# Fitting a minibinder to an archaeal adenosylmethionine decarboxylase

A protein surface rich in amides and charges poses a chemical problem: water already satisfies these groups, so a binder must replace the hydrogen bonds it displaces. The site considered here, on adenosylmethionine decarboxylase from a Nanoarchaeota archaeon, was such a surface, mostly helical, with a little hydrocarbon among its polar side chains.

Target sequence: MKVSKIDGQGNHLLLECYDGNFDSLNDENLIKNFLEILPSKLKLNKISEAQVVGYNKEELESGISGMIMMAESHISIHTYPKKNFAVADVFSCKEFNVEECLRILKNRFGFKKINKKLIVREYERD

Starting 85-residue minibinder: NLLATLKAIFKGLKKAYRIAKAALRAVKEAIANGMDTPFMRQLKAAIEKTMSTLLTAMFQTIDQKYDVRKAMGGDGPSEEDSMAD

Predicted complex (target, then binder):
Amino acid sequence: MKVSKIDGQGNHLLLECYDGNFDSLNDENLIKNFLEILPSKLKLNKISEAQVVGYNKEELESGISGMIMMAESHISIHTYPKKNFAVADVFSCKEFNVEECLRILKNRFGFKKINKKLIVREYERD
Amino acid sequence: NLLATLKAIFKGLKKAYRIAKAALRAVKEAIANGMDTPFMRQLKAAIEKTMSTLLTAMFQTIDQKYDVRKAMGGDGPSEEDSMAD
């Protein structure tokens, strides 16, 4: 019996974002807005509001974590404003425009350099 | 010329956002210092909604500038338009 081709695939974009702006990376409202808007720019359908949590153990360790869930997808970001750094994940069963994602991140947070890794998971199903 | 207009609009929105952010900080500080009233909570929410609207407008302006540069045959994003400035 022939194995059917996978109807979709898991695309996991892993991002390390360098040399961003402290004020933007430390702005909960900017991060929440970013998470609320990015799905539509990538043609993904959100199913929840963005959840954004700031923490402040010390100024050097303070940061913001945010996430938004979509049908079979998610976007997350963790900022380290004092280090001008963030890590971000975009996972979706649908293809999405990686370069558009990078453009938005650079425009929103001022990152000068973004290292990316795209992991494609293909599911084998009968 | 269209790019110059979009740049001016973005700069104005960014200034408005910066003002709203300072107002939010002041309201948050007042609430933390004992002025946690329904009025202050409503003011905080109104400022946050304004900030969200400004961010959305700023983001749309960036997209319009990007589209204009691309239509003019640009080599991709060579000028950084950032919320961080």

All structures and outcomes were computed rather than measured, with each effect on binding inferred from a modelled complex. Each mutant was made from, and compared with, the working design, meaning the best one up to that point.

1. A84G left predicted affinity about the same. Ala84, in the binder's C-terminal loop, had rested against the target's Asn21, which glycine scarcely reached. Meanwhile the binder's Pro77 gained a contact with target Arg103. Either the methyl group mattered little or the new contact offset its loss. Alanine was retained.

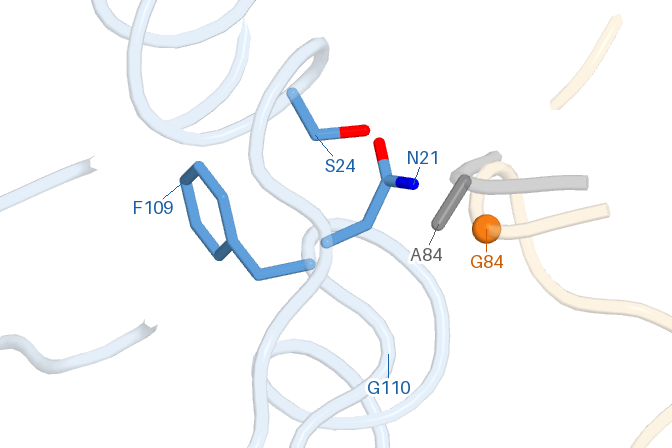
A84G is shown near target Asn21 and Phe109, with the old side chain in gray, the new one in orange and target residues in blue. Here and below, any dashes link polar atoms that lie close in one sampled model; the discussion ignores those that don't recur across predictions.

2. F59S raised predicted affinity sharply. In the binder's second helix, Phe59 had lain against target Arg108, whereas serine hydrogen-bonded to target Lys41. The binder's Ser52 also gained a hydrogen bond to target Asn33, and its Ala84 reached target Phe109. Removing the bulky ring may have let the helix settle more comfortably on this polar surface. This mutant became the working design.

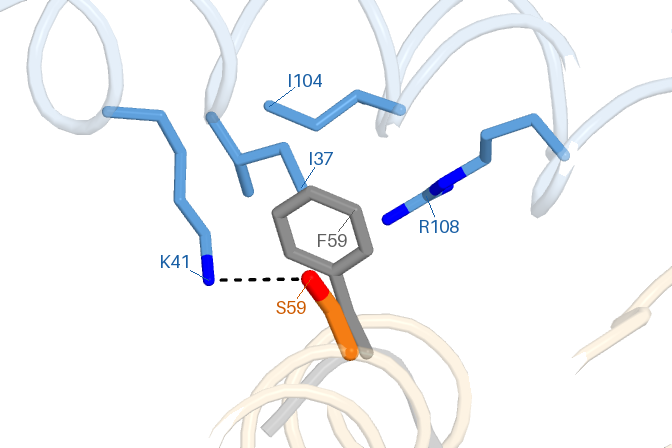
F59S is shown with target Ile37, Lys41, Ile104 and Arg108.

3. The mutant carrying L55I, M83F and A84D greatly underperformed in silico. The binder's Leu55 had nestled against target Leu30 and Asn33, its Met83 against target Asn107 and Arg108, and its Ala84 against target Asn21 and Phe109. No reliable bound arrangement emerged, so the new contacts were unknown. Branching near the backbone at 55 or a new charge at 84 could have been disruptive, but the effects could not be separated. None was kept.

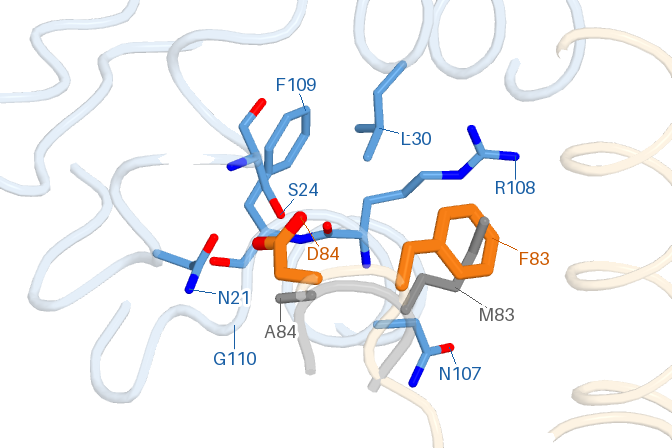
A84D and M83F are laid onto the earlier design's pose, near target Asn21, Asn107, Arg108 and Phe109.

4. Together, M51R, D63E and D85E made the binder far less likely to bind, by the model. Its Met51 had touched target Asn29, its Asp63 had formed salt bridges with target Lys41 and Arg103, and its Asp85 had only grazed target Asn21. This mutant also could not be placed with confidence and was discarded. A longer acid at 63 might fit poorly between the target's basic groups, close to its Glu100, although arginine at 51 could equally have been responsible.

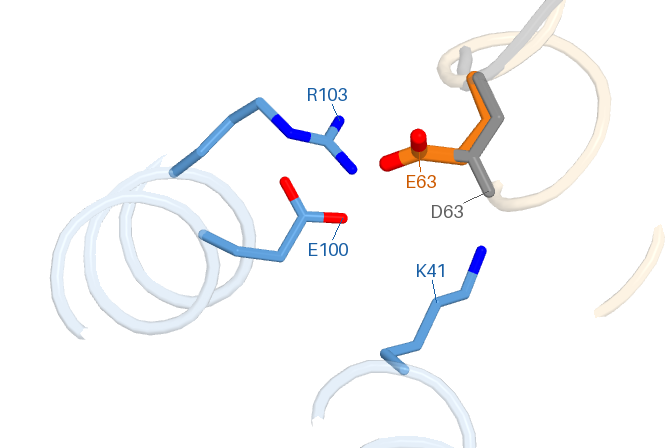
D63E is overlaid on the earlier design's pose, with target Lys41, Glu100 and Arg103.

5. With Y17R, predicted affinity fell steeply. Tyr17, in the binder's first helix, had hydrogen-bonded to target Asp27. Arginine made a salt bridge there instead, but the binder's Met51 lost target Asn29 and its Ala84 lost target Phe109. An exposed ion pair often gains little over hydration, and accommodating this one may have shifted the binder. Tyrosine stayed.

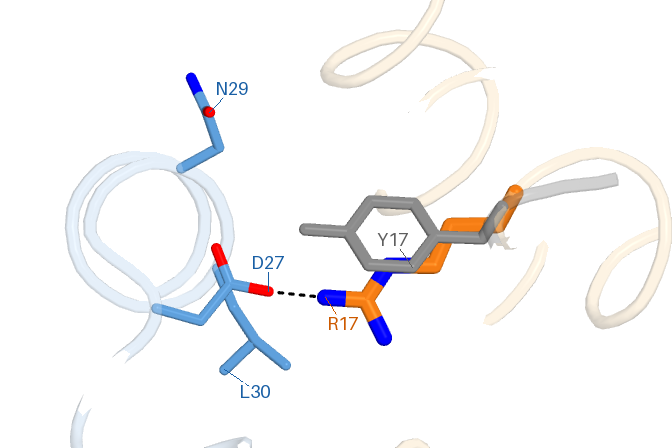
Y17R is shown with target Asp27, Asn29 and Leu30.

6. S52T was expected to reduce affinity greatly. Ser52, in the binder's second helix, had hydrogen-bonded to target Asn33 through both backbone and side chain, while threonine hardly met that residue. Threonine keeps the hydroxyl but adds a methyl on the beta carbon, which probably obstructed the close approach these bonds required. The substitution was dropped.

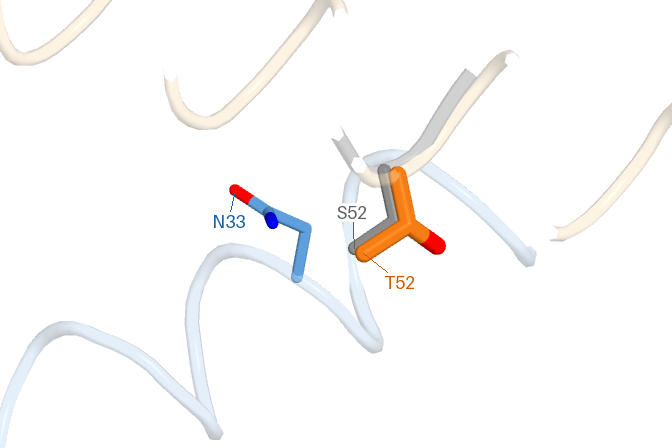
S52T is shown beside target Asn33.

7. The Q60N and P77L mutant outperformed the working design in silico. The binder's Gln60 had lacked a steady partner, but the shorter Asn60 hydrogen-bonded to target Lys41. In the binder's loop, Leu77 leaned on target Arg103 as proline had, while Ala84 lost its contact with target Phe109. The new hydrogen bond was a plausible source of the gain, though neither substitution was tested alone. Both were carried forward.

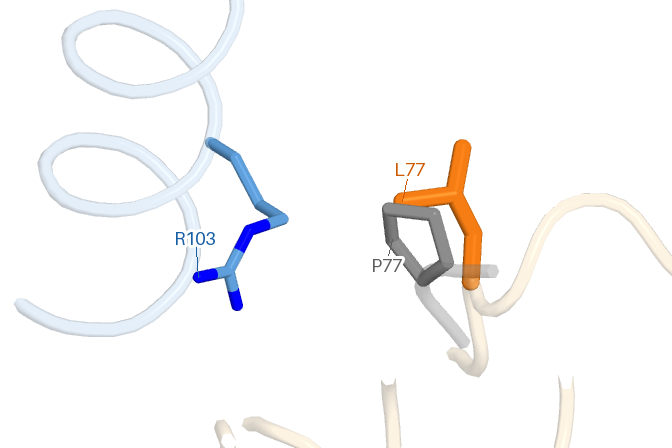
P77L is shown beside target Arg103.

8. M83Q lowered predicted affinity. Glutamine preserved the binder loop's backbone hydrogen bond to target Asn107 and added a hydrogen bond to target Arg108. However, methionine's packing against Asn107 disappeared, as did the bond from the binder's Asp81 backbone to that residue. These losses apparently outweighed the gains, which included contacts from binder Leu55 to target Arg108 and binder Ala84 to target Phe109. Methionine remained.

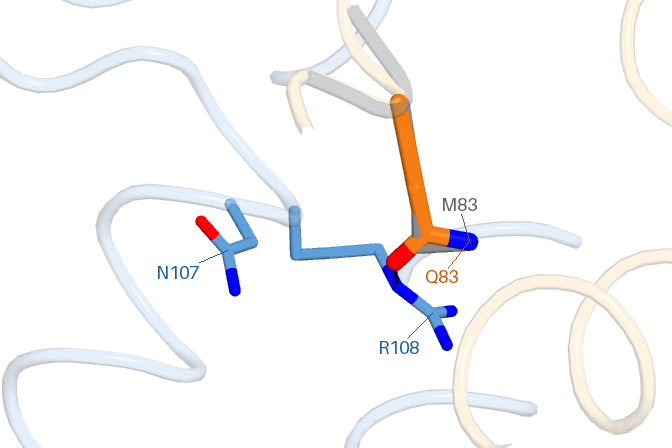
M83Q is shown with target Asn107 and Arg108.

9. I62L made no appreciable difference in silico. Either isomer lay against target Asn107 from the binder's second helix, suggesting some freedom of shape here. The backbone bond from binder Asp81 to target Asn107 was lost without evident cost, so its loss alone probably did not explain the previous result. Isoleucine was kept.

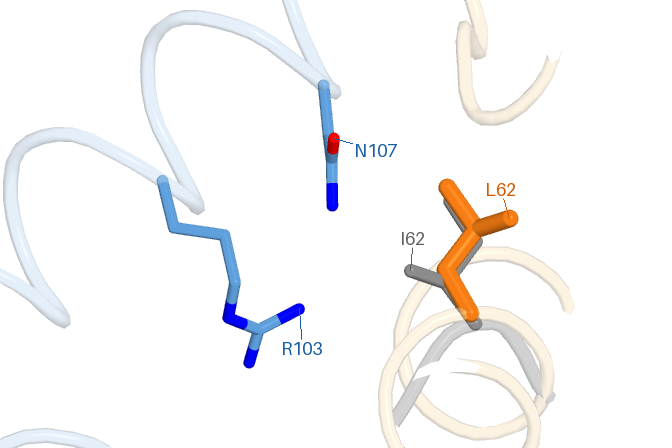
I62L is shown with target Arg103 and Asn107.

10. Combining E48H, S52L and L77D caused a large fall in predicted affinity. The binder's His48 gained a hydrogen bond to target Asn29, and its Lys21 bonded to the backbone of target Asp23. Its Leu52 touched Asn29 and kept the backbone bond to target Asn33, but lost the side-chain bond. Despite its complementary charge, binder Asp77 made little contact with target Arg103. The losses at 52 and 77 were the likelier causes, and the working design stood.

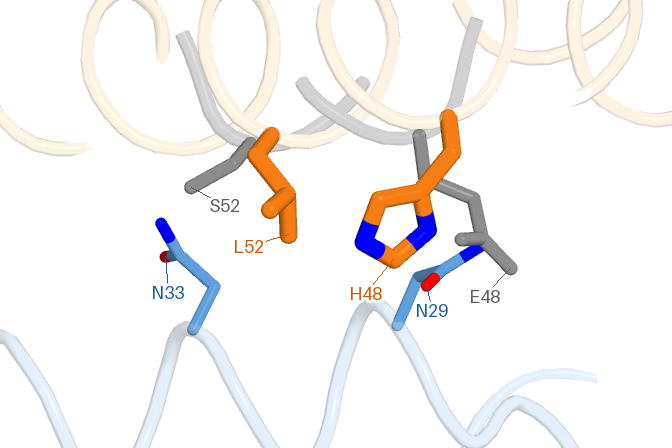
S52L and E48H are shown with target Asn29 and Asn33.

11. The E48Q mutant was about as likely to bind as the working design, by the model. Glu48, in the binder's second helix, had only brushed target Asn29, whereas glutamine hydrogen-bonded to it. A bond at the edge of an interface may simply replace one to water, with little net benefit. The substitution was not adopted.

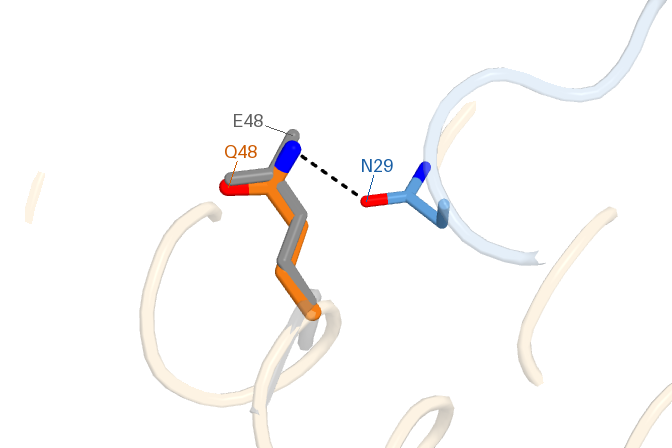
E48Q is shown beside target Asn29.

12. S52N, D67E and M83F were jointly expected to enhance affinity. The binder's Asn52 maintained backbone and side-chain hydrogen bonds to target Asn33, and position 67 had no lasting target contact before or after. Binder Phe83 kept the backbone bond to target Asn107 but now packed only against target Arg108. Aromatic rings often pair well with arginine, yet the contacts did not reveal which substitution helped. All three entered the working design, showing that Phe83, also present in mutant 3, was acceptable in this setting.

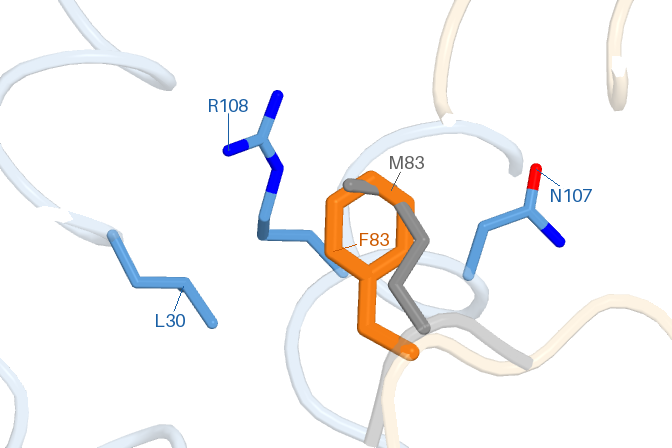
M83F is shown with target Leu30, Asn107 and Arg108.

13. With E48V, N52L and F83A, the binder underperformed by a wide margin in silico. Its residue 48 remained at the fringe of target Asn29. Its Leu52 pressed against target Asn29 and Asn33 without a side-chain hydrogen bond, and its Ala83 no longer reached target Arg108. Binder Asp81 also lost its bond to target Asn107. Contacts gained from binder Leu55 to target Arg108 and binder Ser59 to target Lys41 evidently did not compensate. Positions 52 and 83 were both suspects, and the mutant was set aside.

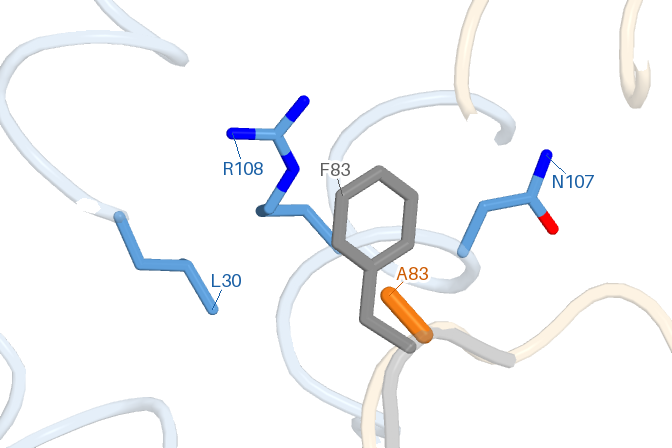
F83A is shown with target Leu30, Asn107 and Arg108.

14. After I19K and Y66F, predicted affinity held steady. Position 19, in the binder's first helix, had no consistent target partner in either form. The binder's Phe66 lay against target Arg103 just as tyrosine had, suggesting that this contact did not need the hydroxyl. Neither substitution was carried forward.

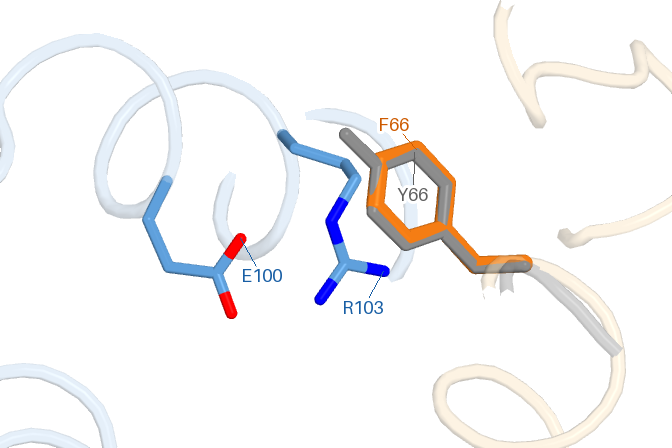
Y66F is shown with target Glu100 and Arg103.

15. E48D with L55F made binding much less likely, by the model. The binder's Asp48 gained a hydrogen bond to target Asn29, and its Phe55 touched that residue as well as leucine's former partners, target Leu30 and Asn33. These added contacts did not explain the decline. The ring may have been too large for the space, but it was not tested alone. Both substitutions were rejected.

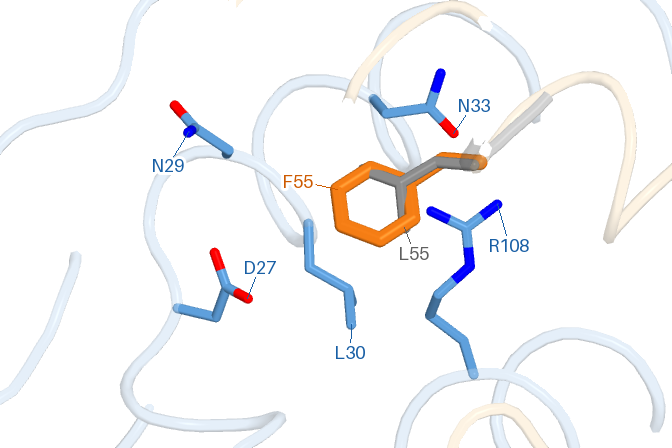
L55F is shown with target Asn29, Leu30, Asn33 and Arg108.

16. The D81V and S82T pair was expected to reduce affinity. In the binder's loop, Val81 kept the backbone bond to target Asn107, and Thr82 met target Gly110, where serine had only skimmed Asn107. However, binder Leu77 lost its contact with target Arg103. Adjacent beta-branched residues may have reshaped the loop, and neither was retained.

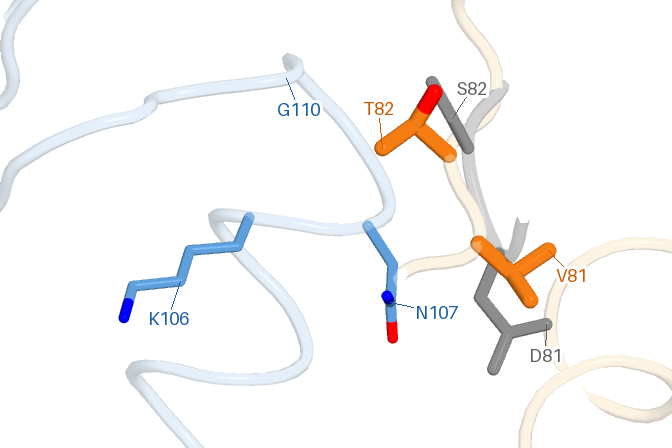
S82T and D81V are shown with target Lys106, Asn107 and Gly110.

17. N52V underperformed the working design in silico. The binder's Asn52 had engaged target Asn33 through backbone and side chain, but valine made almost no contact with it. Valine is beta-branched like threonine, which supported the inference that branching here hindered a close approach. Asparagine stayed.

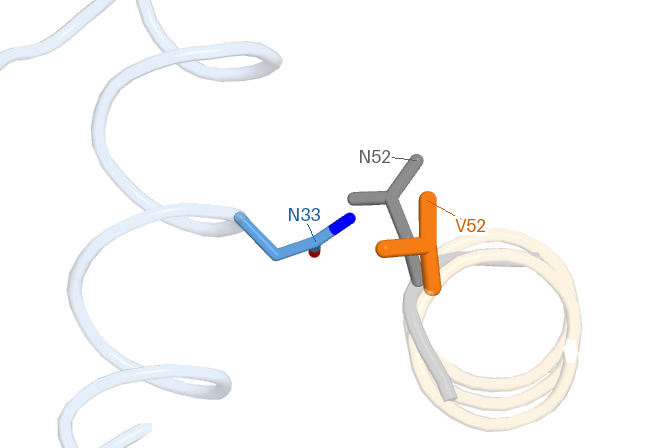
N52V is shown beside target Asn33.

The best design overall was mutant 12, which carried S52N, F59S, Q60N, D67E, P77L and M83F. It far outperformed the starting design in silico, and its interface was predicted with confidence.

Final sequence: NLLATLKAIFKGLKKAYRIAKAALRAVKEAIANGMDTPFMRQLKAAIEKTMNTLLTAMSNTIDQKYEVRKAMGGDGLSEEDSFAD

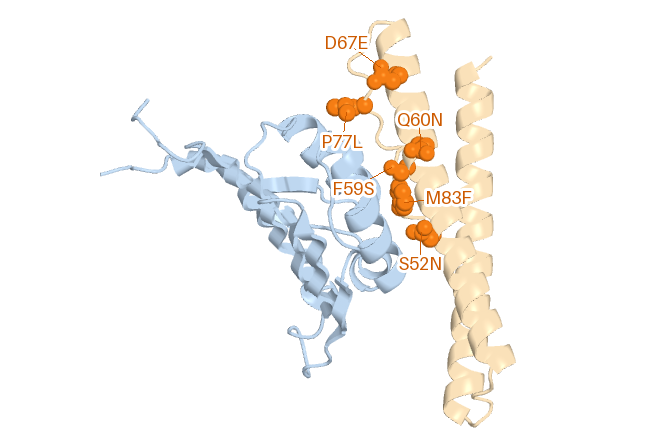
The whole final complex is shown with the target in pale blue, the binder in pale orange and the side chains that differ from the start as orange spheres.

Along the binder's second helix, the predictions favored compact polar side chains around a modest nonpolar patch. Position 52 suited serine or asparagine, which hydrogen-bonded to target Asn33 alongside binder Thr56. Binder Met51 and Leu55 covered target Asn29, Leu30 and Asn33, and either isoleucine or leucine at 62 served against target Asn107. Binder Asn60 bonded to target Lys41, while binder Asp63 paired with both that lysine and target Arg103. Serine was strongly preferred to phenylalanine at 59, perhaps for its size, since its own hydrogen bond was absent from the final interface.

On either side, the favored design held target Asp27 with Tyr17 and Lys21 of the first helix, and met target Arg103 with an aromatic ring at 66 and leucine at 77. The binder's loop bonded to target Asn107 through the backbone at 81 and 83, with a large nonpolar side chain at 83 against target Arg108.

The predictions disfavored beta-branching at binder position 52, arginine at 17 and glutamine at 83. Less certainly, because the substitutions came in groups, they also argued against leucine at 52, alanine at 83 and replacing the binder's Leu55 or Asp63. On this surface, they favored a close fit that preserved existing contacts over simply adding a hydrogen bond or salt bridge.